# Shaping a nanobody around a tyrosine of TusA

A tyrosine on a β-strand dominated this site on the TusA family sulfurtransferase from the Vibrio harveyi group, and all three binding loops of the starting nanobody converged on it. Every structure and binding outcome described here was predicted by computer, and none was measured.

Target sequence: MGAWMELDTRGYPCPEPVAMTKVKLRHMNYGDSIVVINDTPSCIRDLQRLCTFLDHTLIAVEYNGPIARVTIRKGLEGEDY

Starting nanobody: QVQLVESGGGSVQAGGSLRLSCAASGSSLSSYLNAWFRQAPGKGREGVAVIAGTTHYADAVKGRFTISQDNAKNTLYLQMNSLKPEDTAMYYCAAAKRVVIIDGTLQSGNMDYWGQGTQVTVSS

This is the structural model for those sequences.
Amino acid sequence: MGAWMELDTRGYPCPEPVAMTKVKLRHMNYGDSIVVINDTPSCIRDLQRLCTFLDHTLIAVEYNGPIARVTIRKGLEGEDY
Amino acid sequence: QVQLVESGGGSVQAGGSLRLSCAASGSSLSSYLNAWFRQAPGKGREGVAVIAGTTHYADAVKGRFTISQDNAKNTLYLQMNSLKPEDTAMYYCAAAKRVVIIDGTLQSGNMDYWGQGTQVTVSS
């Protein structure tokens, strides 16, 4: 399996968590995974859209109260952006 | 500890609508992540919709069903429009502190509390 990393985006307003995630994904290898930790509900929908647009796989979303952990696997050659 | 009681089920012709209610007691629904599941005869229990960080819907019901919650009434709702025979199932209200969605599929194994269910039957 690919490498794993976490990115803590708690406390940032949208769209900052999405931008931070996009930057991390750009520097990851194909098949690597990132767990985005987020506490702003509207950002979760935006992360889903990011995955669709950039052809990454949204593997899982886990909610524990107000905290979400969104697991994304970098898809395809991960086109540099 | 929360107790959940569903109502609003019944028989309806295809294309019709129903609104399910889930009345909660013992605790506030606002303390939980709340969801609807359904189980058709001979099938496993499948996630339909959940209110968590945002709303999530099963692909089969997207655009036709709407989950909502009225905290003042401590009640969870499922508005079901454009009903199809495939929607025939026992519908369950569920609540938990933790919810897991894998590959777009809401997982039932993490739900802490369940209602007894209300039957929805959609005829051709």
């Amino acid at each position: 399996m690919g490498a794993w990393m976490e990115l803590d985006t708690r406390g940032y307003p949208c769209p900052e968590p999405v931008a931070m995630t996009k930057v991390k994904l750009r520097h990851m290898n194909y098949g690597d995974s990132i767990v985005v930790i987020n506490d702003t509900p509207s950002c979760i929908r935006d992360l889903q859209r990011l995955c669709t647009f950039l052809d990454h796989t949204l593997i899982a979303v886990e909610y524990n109260g107000p905290i979400a952990r969104v697991t994304i696997r970098k898809g395809l050659e991960g086109e540099d952006y | 500890q929360v107790q959940l009681v569903e109502s609003g089920g019944g028989s309806v012709q295809a294309g019709g609508s129903l609104r399910l209610s889930c009345a909660a007691s013992g605790s506030s629904l606002s303390s939980y992540l709340n969801a609807w599941f359904r189980q058709a005869p001979g099938k496993g229990r499948e996630g339909v919709a959940v209110i968590a960080g945002t709303t999530h819907y099963a692909d089969a019901v997207k655009g036709r069903f709407t989950i909502s919650q009225d905290n003042a009434k401590n009640t969870l709702y499922l508005q079901m429009n454009s009903l199809k025979p495939e929607d025939t199932a026992m519908y369950y209200c569920a609540a938990a502190k933790r919810v897991v969605i894998i590959d777009g599929t809401l997982q039932s194994g993490n739900m802490d509390y369940w209602g007894q269910g209300t039957q929805v039957t959609v005829s051709s």

Numbering runs sequentially along each chain, without an antibody scheme. The tyrosine, target Tyr63, was surrounded by binder Leu33 (CDR1), Ala52 and His56 (CDR2) and Val99 (CDR3). CDR3 ran alongside the target strand, with backbone hydrogen bonds from binder Lys97, Val99, Ile101 and Asp103 to target Gly65, Tyr63, Val61 and Ile59, respectively.

Each step was built on and compared with the reference, the best design up to that point.

## The target strand and its neighbouring helix

With T54V and R98K, binding was predicted to be poorer. In CDR2, Thr54 had touched Ile44 of the target helix and hydrogen-bonded to Arg45, whereas valine, lacking the hydroxyl, only rested against Arg45. In CDR3, lysine preserved the salt bridge from Arg98 to target Glu62. The cost could not be assigned to either substitution, and the starting design remained the reference.

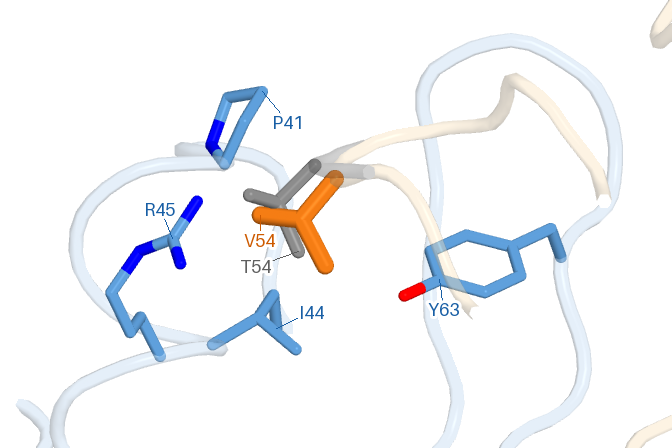
T54V near target Ile44 and Arg45, with the old side chain gray, the new one orange and target residues blue. These views use one predicted model apiece and draw its polar contacts as dashes; the text counts only contacts that most of the models share.

Comparing L33I plus R98P with the reference gave the reference a large predicted advantage. Leu33 had leaned on target Tyr63 and Arg98 had paired with Glu62, but the variant could not be placed reliably. Proline has neither a charge nor a backbone NH, so it plausibly suited this strand-like stretch badly, although isoleucine may have contributed.

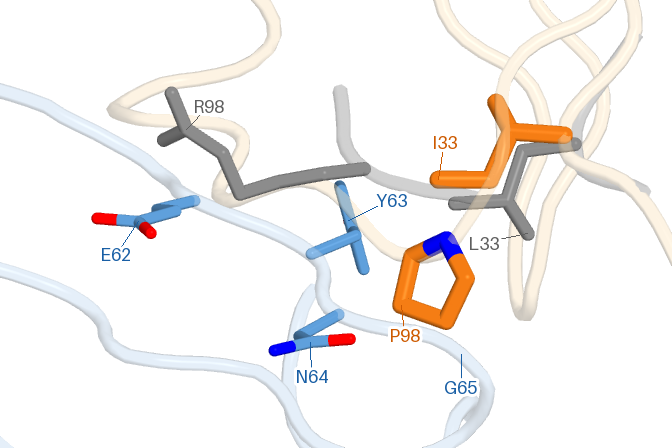
R98P and L33I laid onto the reference pose, near target Glu62 and Tyr63.

The R98N and I101L variant lost predicted strength. Asparagine replaced the salt bridge with hydrogen bonds to target Glu62 and the Tyr63 backbone, while Leu101 kept the backbone bond to Val61 and reached Tyr63. Binder Thr55 gained a backbone bond to target Arg45, but Thr54 left Ile44 and Val99 no longer lay against Tyr63. The new contacts apparently did not repay these losses.

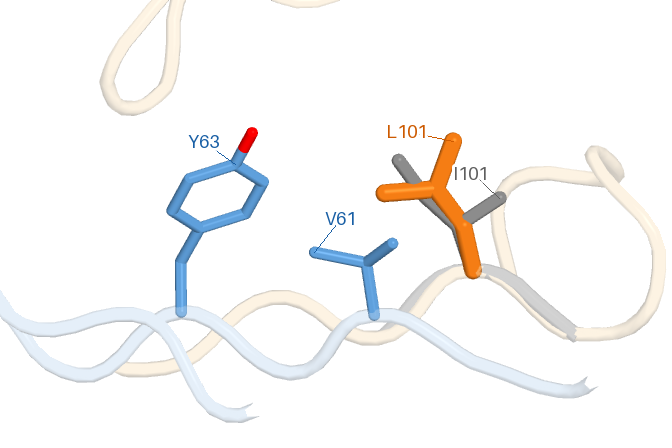
I101L beside target Val61 and Tyr63.

Evaluated together in CDR3, I102L and D103W badly hurt predicted binding. Ile102 had only grazed target Ile59 and Ala60, and Asp103 had supplied the backbone bond to Ile59. No dependable complex emerged, so the contacts could not explain the loss.

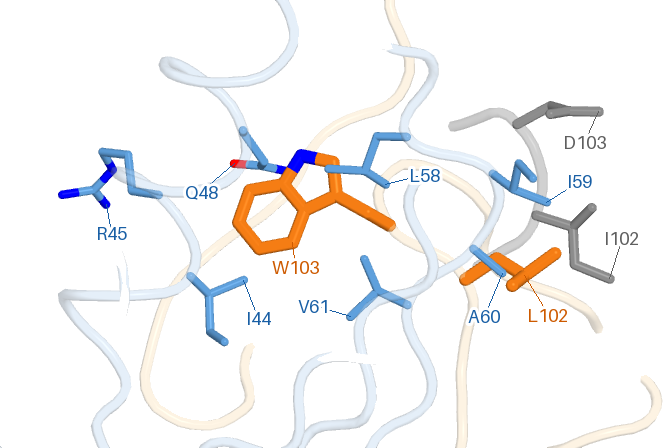
D103W and I102L laid onto the reference pose, near target Ile59 and Ala60.

With G53L and H56R in CDR2, binding was expected to be much poorer. Gly53 had brushed target Pro41 and Tyr63, while His56 had both pressed against Tyr63 and hydrogen-bonded to it. The variant's placement was uncertain. Losing the histidine ring may have mattered, but leucine's effect could not be separated.

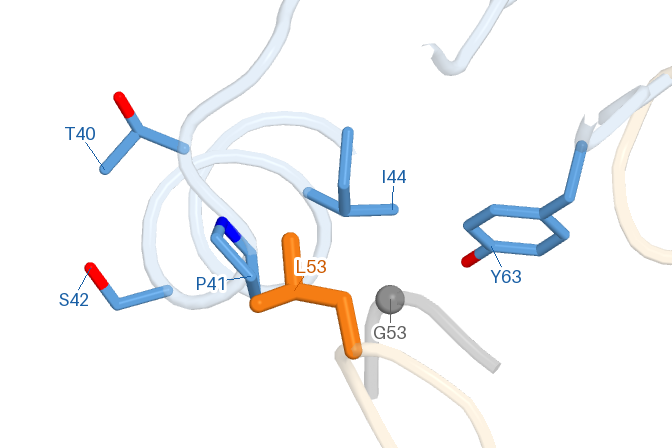
G53L laid onto the reference pose, near target Pro41 and Tyr63.

## The Ile59 patch and the flanks of Tyr63

For L33N plus D103Y, the predicted advantage went to the variant. Asn33 made only slight contact with target Tyr63, less than leucine had. Tyr103 kept the backbone bond to Ile59, spread its ring over Thr57, Ile59 and Glu77, and hydrogen-bonded to Glu77. Covering that surface was a plausible source of the gain, though this pair alone could not establish it. Both substitutions entered the reference.

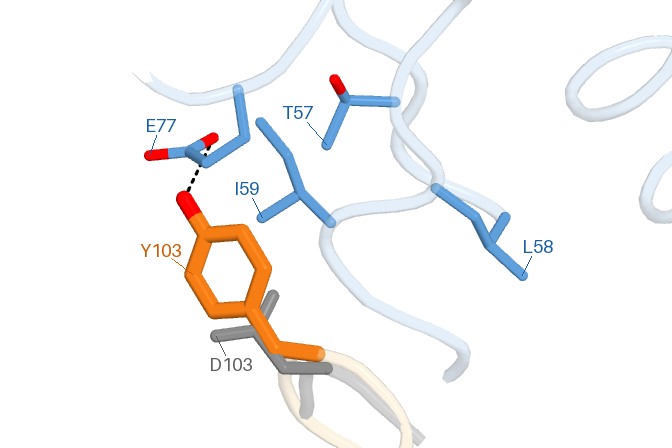
D103Y beside target Thr57, Ile59 and Glu77.

The V99T variant lost a great deal of predicted strength. Val99 had bonded to the backbone of target Tyr63 and nestled against that residue, whereas the variant had no trustworthy pose. Threonine has nearly valine's shape, with a hydroxyl replacing a methyl, so this spot probably needed a nonpolar surface.

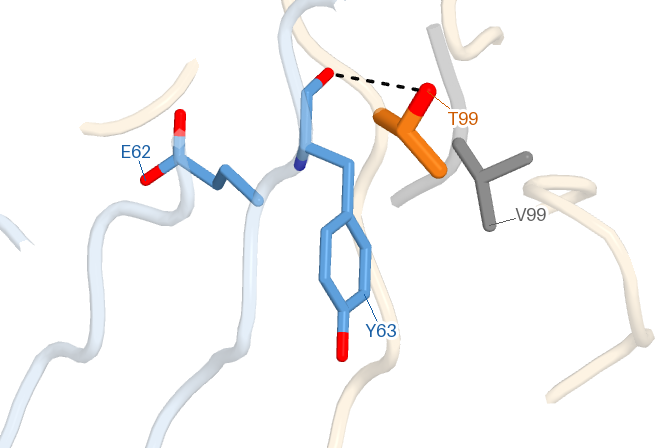
V99T beside target Glu62 and Tyr63.

Together, G53S and T54S neither helped nor hurt predicted binding. Ser53 made fuller contact with target Pro41 and Tyr63 than glycine had. Ser54 lost threonine's hydrogen bond to Arg45 and only skimmed Pro41, Ile44 and Tyr63. Gain and loss may have cancelled, and the reference was kept.

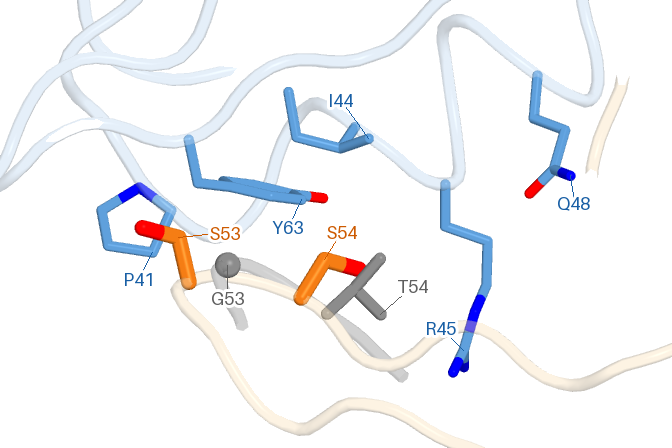
T54S and G53S near target Pro41, Ile44 and Tyr63.

When N33Y and Y103E were made, binding was predicted to be poorer. Tyr33 settled against target Tyr63 and hydrogen-bonded to the Gly65 backbone, both more than asparagine had managed. Glu103 still held Ile59 but gave up Thr57 and Glu77. Bringing an acid toward the acidic Glu77 may have outweighed the added CDR1 contacts.

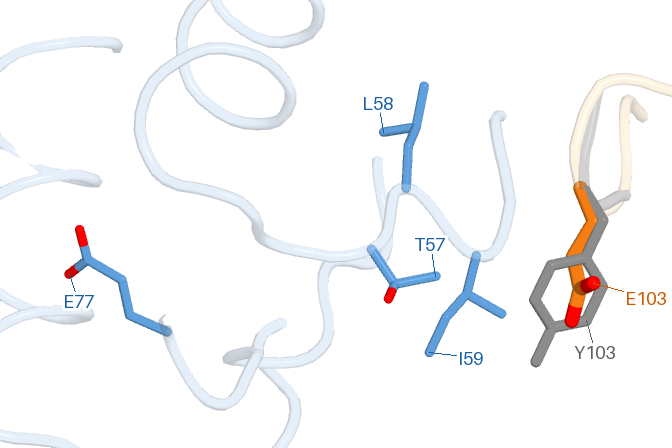
Y103E near target Thr57, Ile59 and Glu77.

Set against the reference, T54V alone had the predicted advantage and was carried forward. Valine surrendered the hydrogen bond to target Arg45 but lay against both Ile44 and Arg45, and its backbone bonded to Tyr63. Binder Asn33 gained a bond to the Gly65 backbone, while Tyr103 left Thr57. Nonpolar contact seemed to suit this helix face, so the first step's loss may have reflected R98K or the different background.

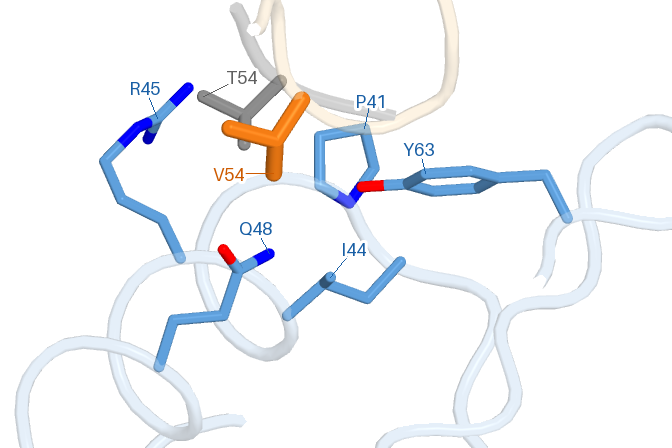
T54V beside target Ile44, Arg45 and Tyr63.

The reversion Y103D sharply reduced predicted strength. In the current reference, tyrosine covered target Ile59 and Glu77 and hydrogen-bonded to Arg73 and Glu77. Aspartate kept only the backbone bond to Ile59. This isolated the value of Tyr103: a short, negative side chain apparently could neither cover the patch nor complement Glu77.

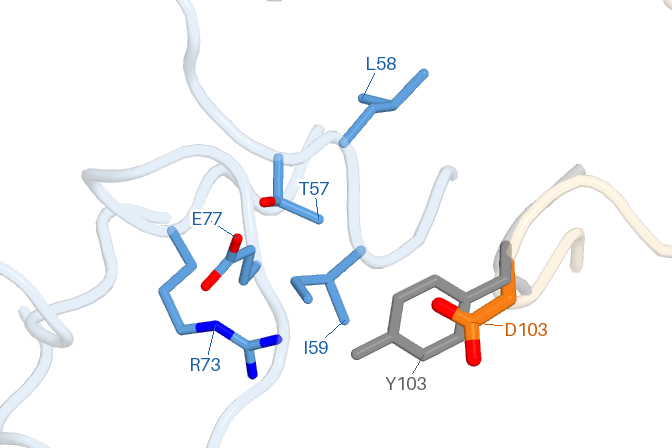
Y103D near target Ile59, Arg73 and Glu77.

## Side chains along CDR3

R98Y and V99R were evaluated together and greatly hurt predicted binding. They removed both the arginine paired with target Glu62 and the valine against Tyr63, and the variant found no convincing placement. A long, charged side chain at 99 probably suited that spot poorly, as threonine had, though either substitution could have been responsible.

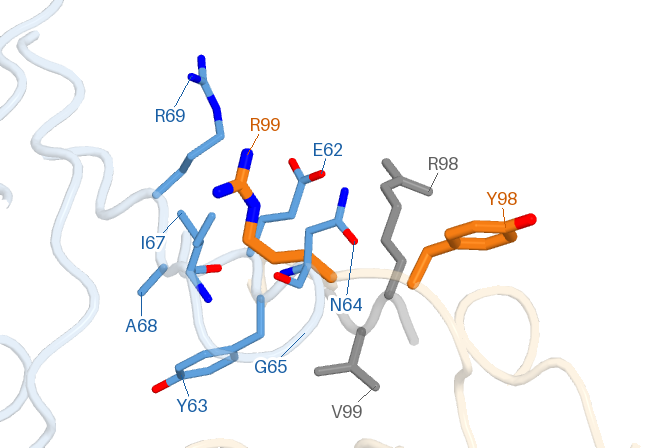
R98Y and V99R laid onto the reference pose, near target Glu62 and Tyr63.

With R98W and I101L, binding was expected to be poorer. Tryptophan rested on target Asn64 and offered no salt bridge to Glu62. Leu101 again kept the Val61 backbone bond and added contact with Tyr63. Binder Tyr103 regained Thr57, but the bonds from Asn33 to Gly65 and from Val54 to Tyr63 disappeared. Extra nonpolar contact seemingly did not make up for the polar interactions lost.

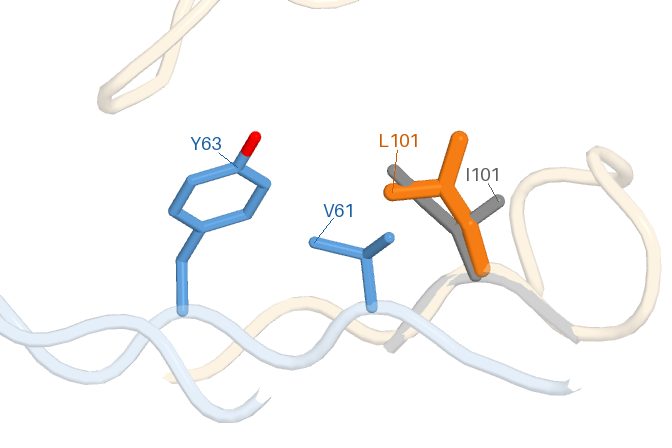
I101L next to target Val61 and Tyr63.

Between I101Q plus Y103L and the reference, the prediction strongly favored the reference. Ile101 had bonded to the backbone of target Val61, and Tyr103 had held Ile59, Arg73 and Glu77. The variant could not be positioned with confidence. Glutamine favors strands less than isoleucine does, and leucine has no polar tip, so both were possible causes.

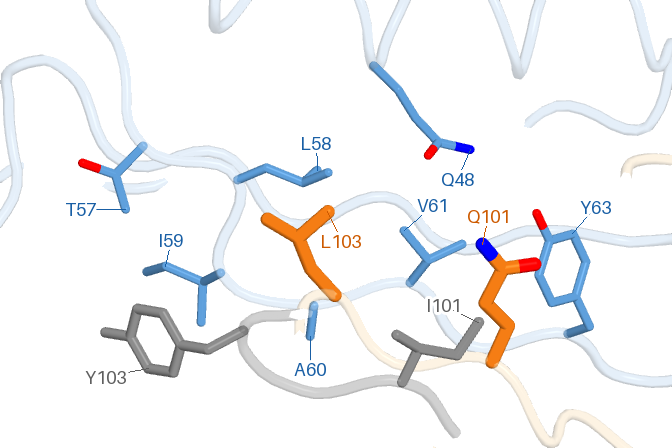
Y103L and I101Q laid onto the reference pose, near target Ile59 and Val61.

The Y103F variant lost predicted strength. Phenylalanine covered target Thr57, Ile59 and Glu77 and retained the backbone bond, but the hydrogen bonds to Arg73 and Glu77 vanished with the hydroxyl. Because the loss was smaller than with aspartate, both ring and hydroxyl appeared to contribute.

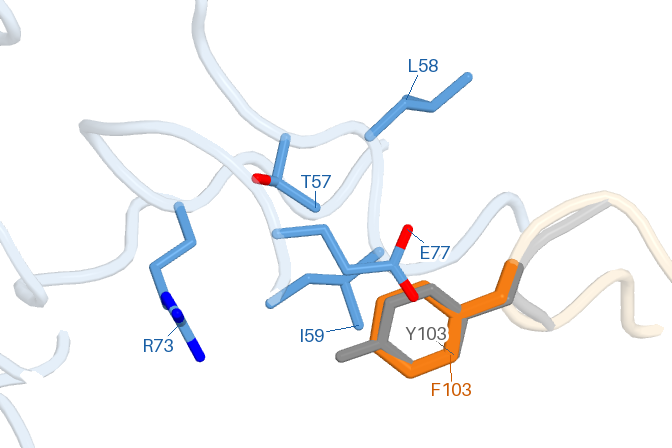
Y103F beside target Ile59, Arg73 and Glu77.

## Around Pro41, the Gly65 loop and Glu77

N33K and K97N, evaluated as a pair, left predicted binding about the same. Lys33 kept the bond to the target Gly65 backbone and added contact with Tyr63, while Asn97 kept its own backbone bond to Gly65 and added a hydrogen bond to Asn64. Binder His56, Arg98 and Tyr103 picked up target Gln48, Asn64 and Thr57, respectively. However, Val54 lost Ile44, Arg45 and Tyr63, perhaps offsetting those gains. The reference stood.

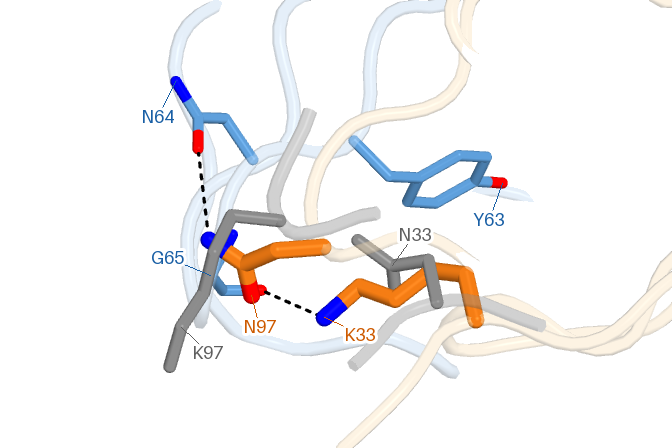
K97N and N33K near target Tyr63, Asn64 and Gly65.

With G53I and K97V, binding was predicted to be better, and both joined the reference. Where glycine had scarcely reached target Pro41 and Tyr63, isoleucine fitted among Pro41, Ile44, Tyr63, Pro66 and Ile67. Val97 retained lysine's backbone bond to Gly65. Binder Arg98 gained contact with Asn64, although the bonds from Asn33 to Gly65 and Val54 to Tyr63 were lost. Filling a hydrophobic hollow was the likeliest explanation, but Ile53 was not tried alone.

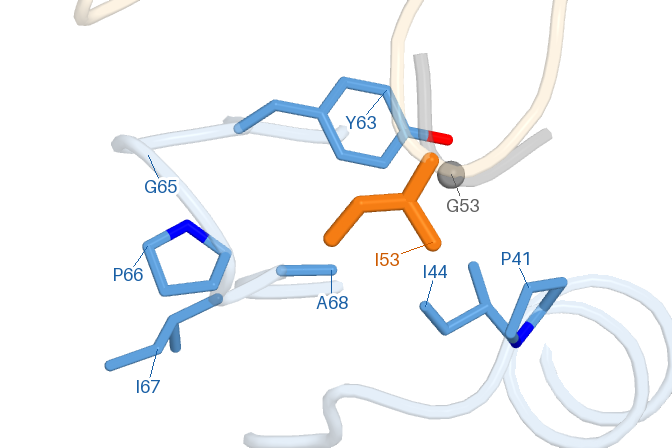
G53I among target Pro41, Ile44, Tyr63, Pro66 and Ile67.

For A52P plus I53F, the reference held a large predicted advantage. Proline lost alanine's contact with target Tyr63, and phenylalanine touched Gly65 and Pro66 instead of filling the hollow. Binder Val54 moved from Pro41, Ile44 and Arg45 to Tyr63, while Val100 picked up Glu62. A constrained backbone, an oversized ring or both had probably dislodged CDR2.

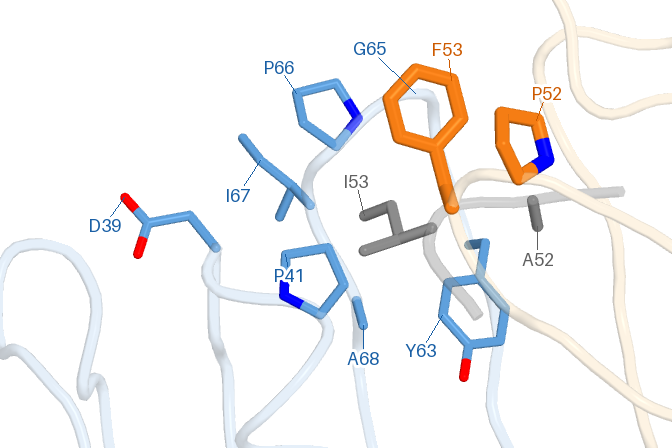
I53F and A52P near target Pro41, Tyr63, Gly65 and Pro66.

The V97K and Y103R variant roughly kept the predicted strength of the reference, without replacing it. Position 97 bonded to the target Gly65 backbone with either side chain. Arg103 lost Thr57 but held Ile59 and Glu77, exchanging tyrosine's hydrogen bond to Glu77 for a salt bridge. Its long chain and positive tip may have stood in for the ring and hydroxyl.

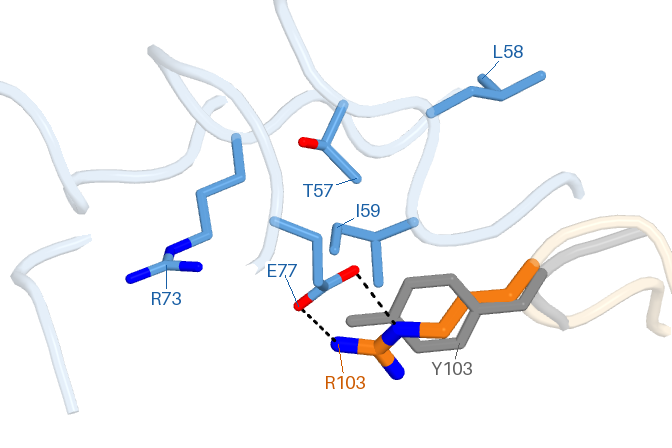
Y103R beside target Ile59 and Glu77.

## The resulting interface

The best design overall carried L33N, G53I, T54V, K97V and D103Y. It was predicted to bind far better than the starting nanobody, with a confidently modelled interface.

Final nanobody: QVQLVESGGGSVQAGGSLRLSCAASGSSLSSYNNAWFRQAPGKGREGVAVIAIVTHYADAVKGRFTISQDNAKNTLYLQMNSLKPEDTAMYYCAAAVRVVIIYGTLQSGNMDYWGQGTQVTVSS

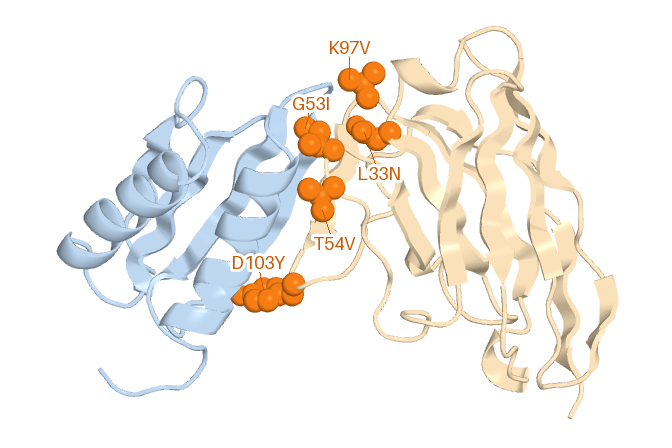
The whole final complex, with the target pale blue, the binder pale orange and side chains that differ from the start as orange spheres.

The predictions favored a CDR3 paired with the target strand through the backbone of binder positions 97, 99, 101 and 103. Position 99 needed a nonpolar valine against target Tyr63, while 97 appeared tolerant of different side chains. Arg98 opposite target Glu62 and Ile101 opposite Val61 seemed worth keeping, since every variant replacing either fared worse, although always with a second substitution.

At binder position 103, the predictions favored a side chain that could cover target Ile59 and bond to Glu77: tyrosine, or possibly arginine. In CDR2, they favored a small Ala52 beside target Tyr63, Ile53 in the hydrophobic hollow and Val54 against the helix. Position 33 showed no clear preference.

They argued against acids or loss of the polar tip at 103, polar residues at 99 and, less certainly, proline at 52 or 98 and a bulky ring at 53. Added contacts generally brought no predicted benefit when they came at the expense of these anchors.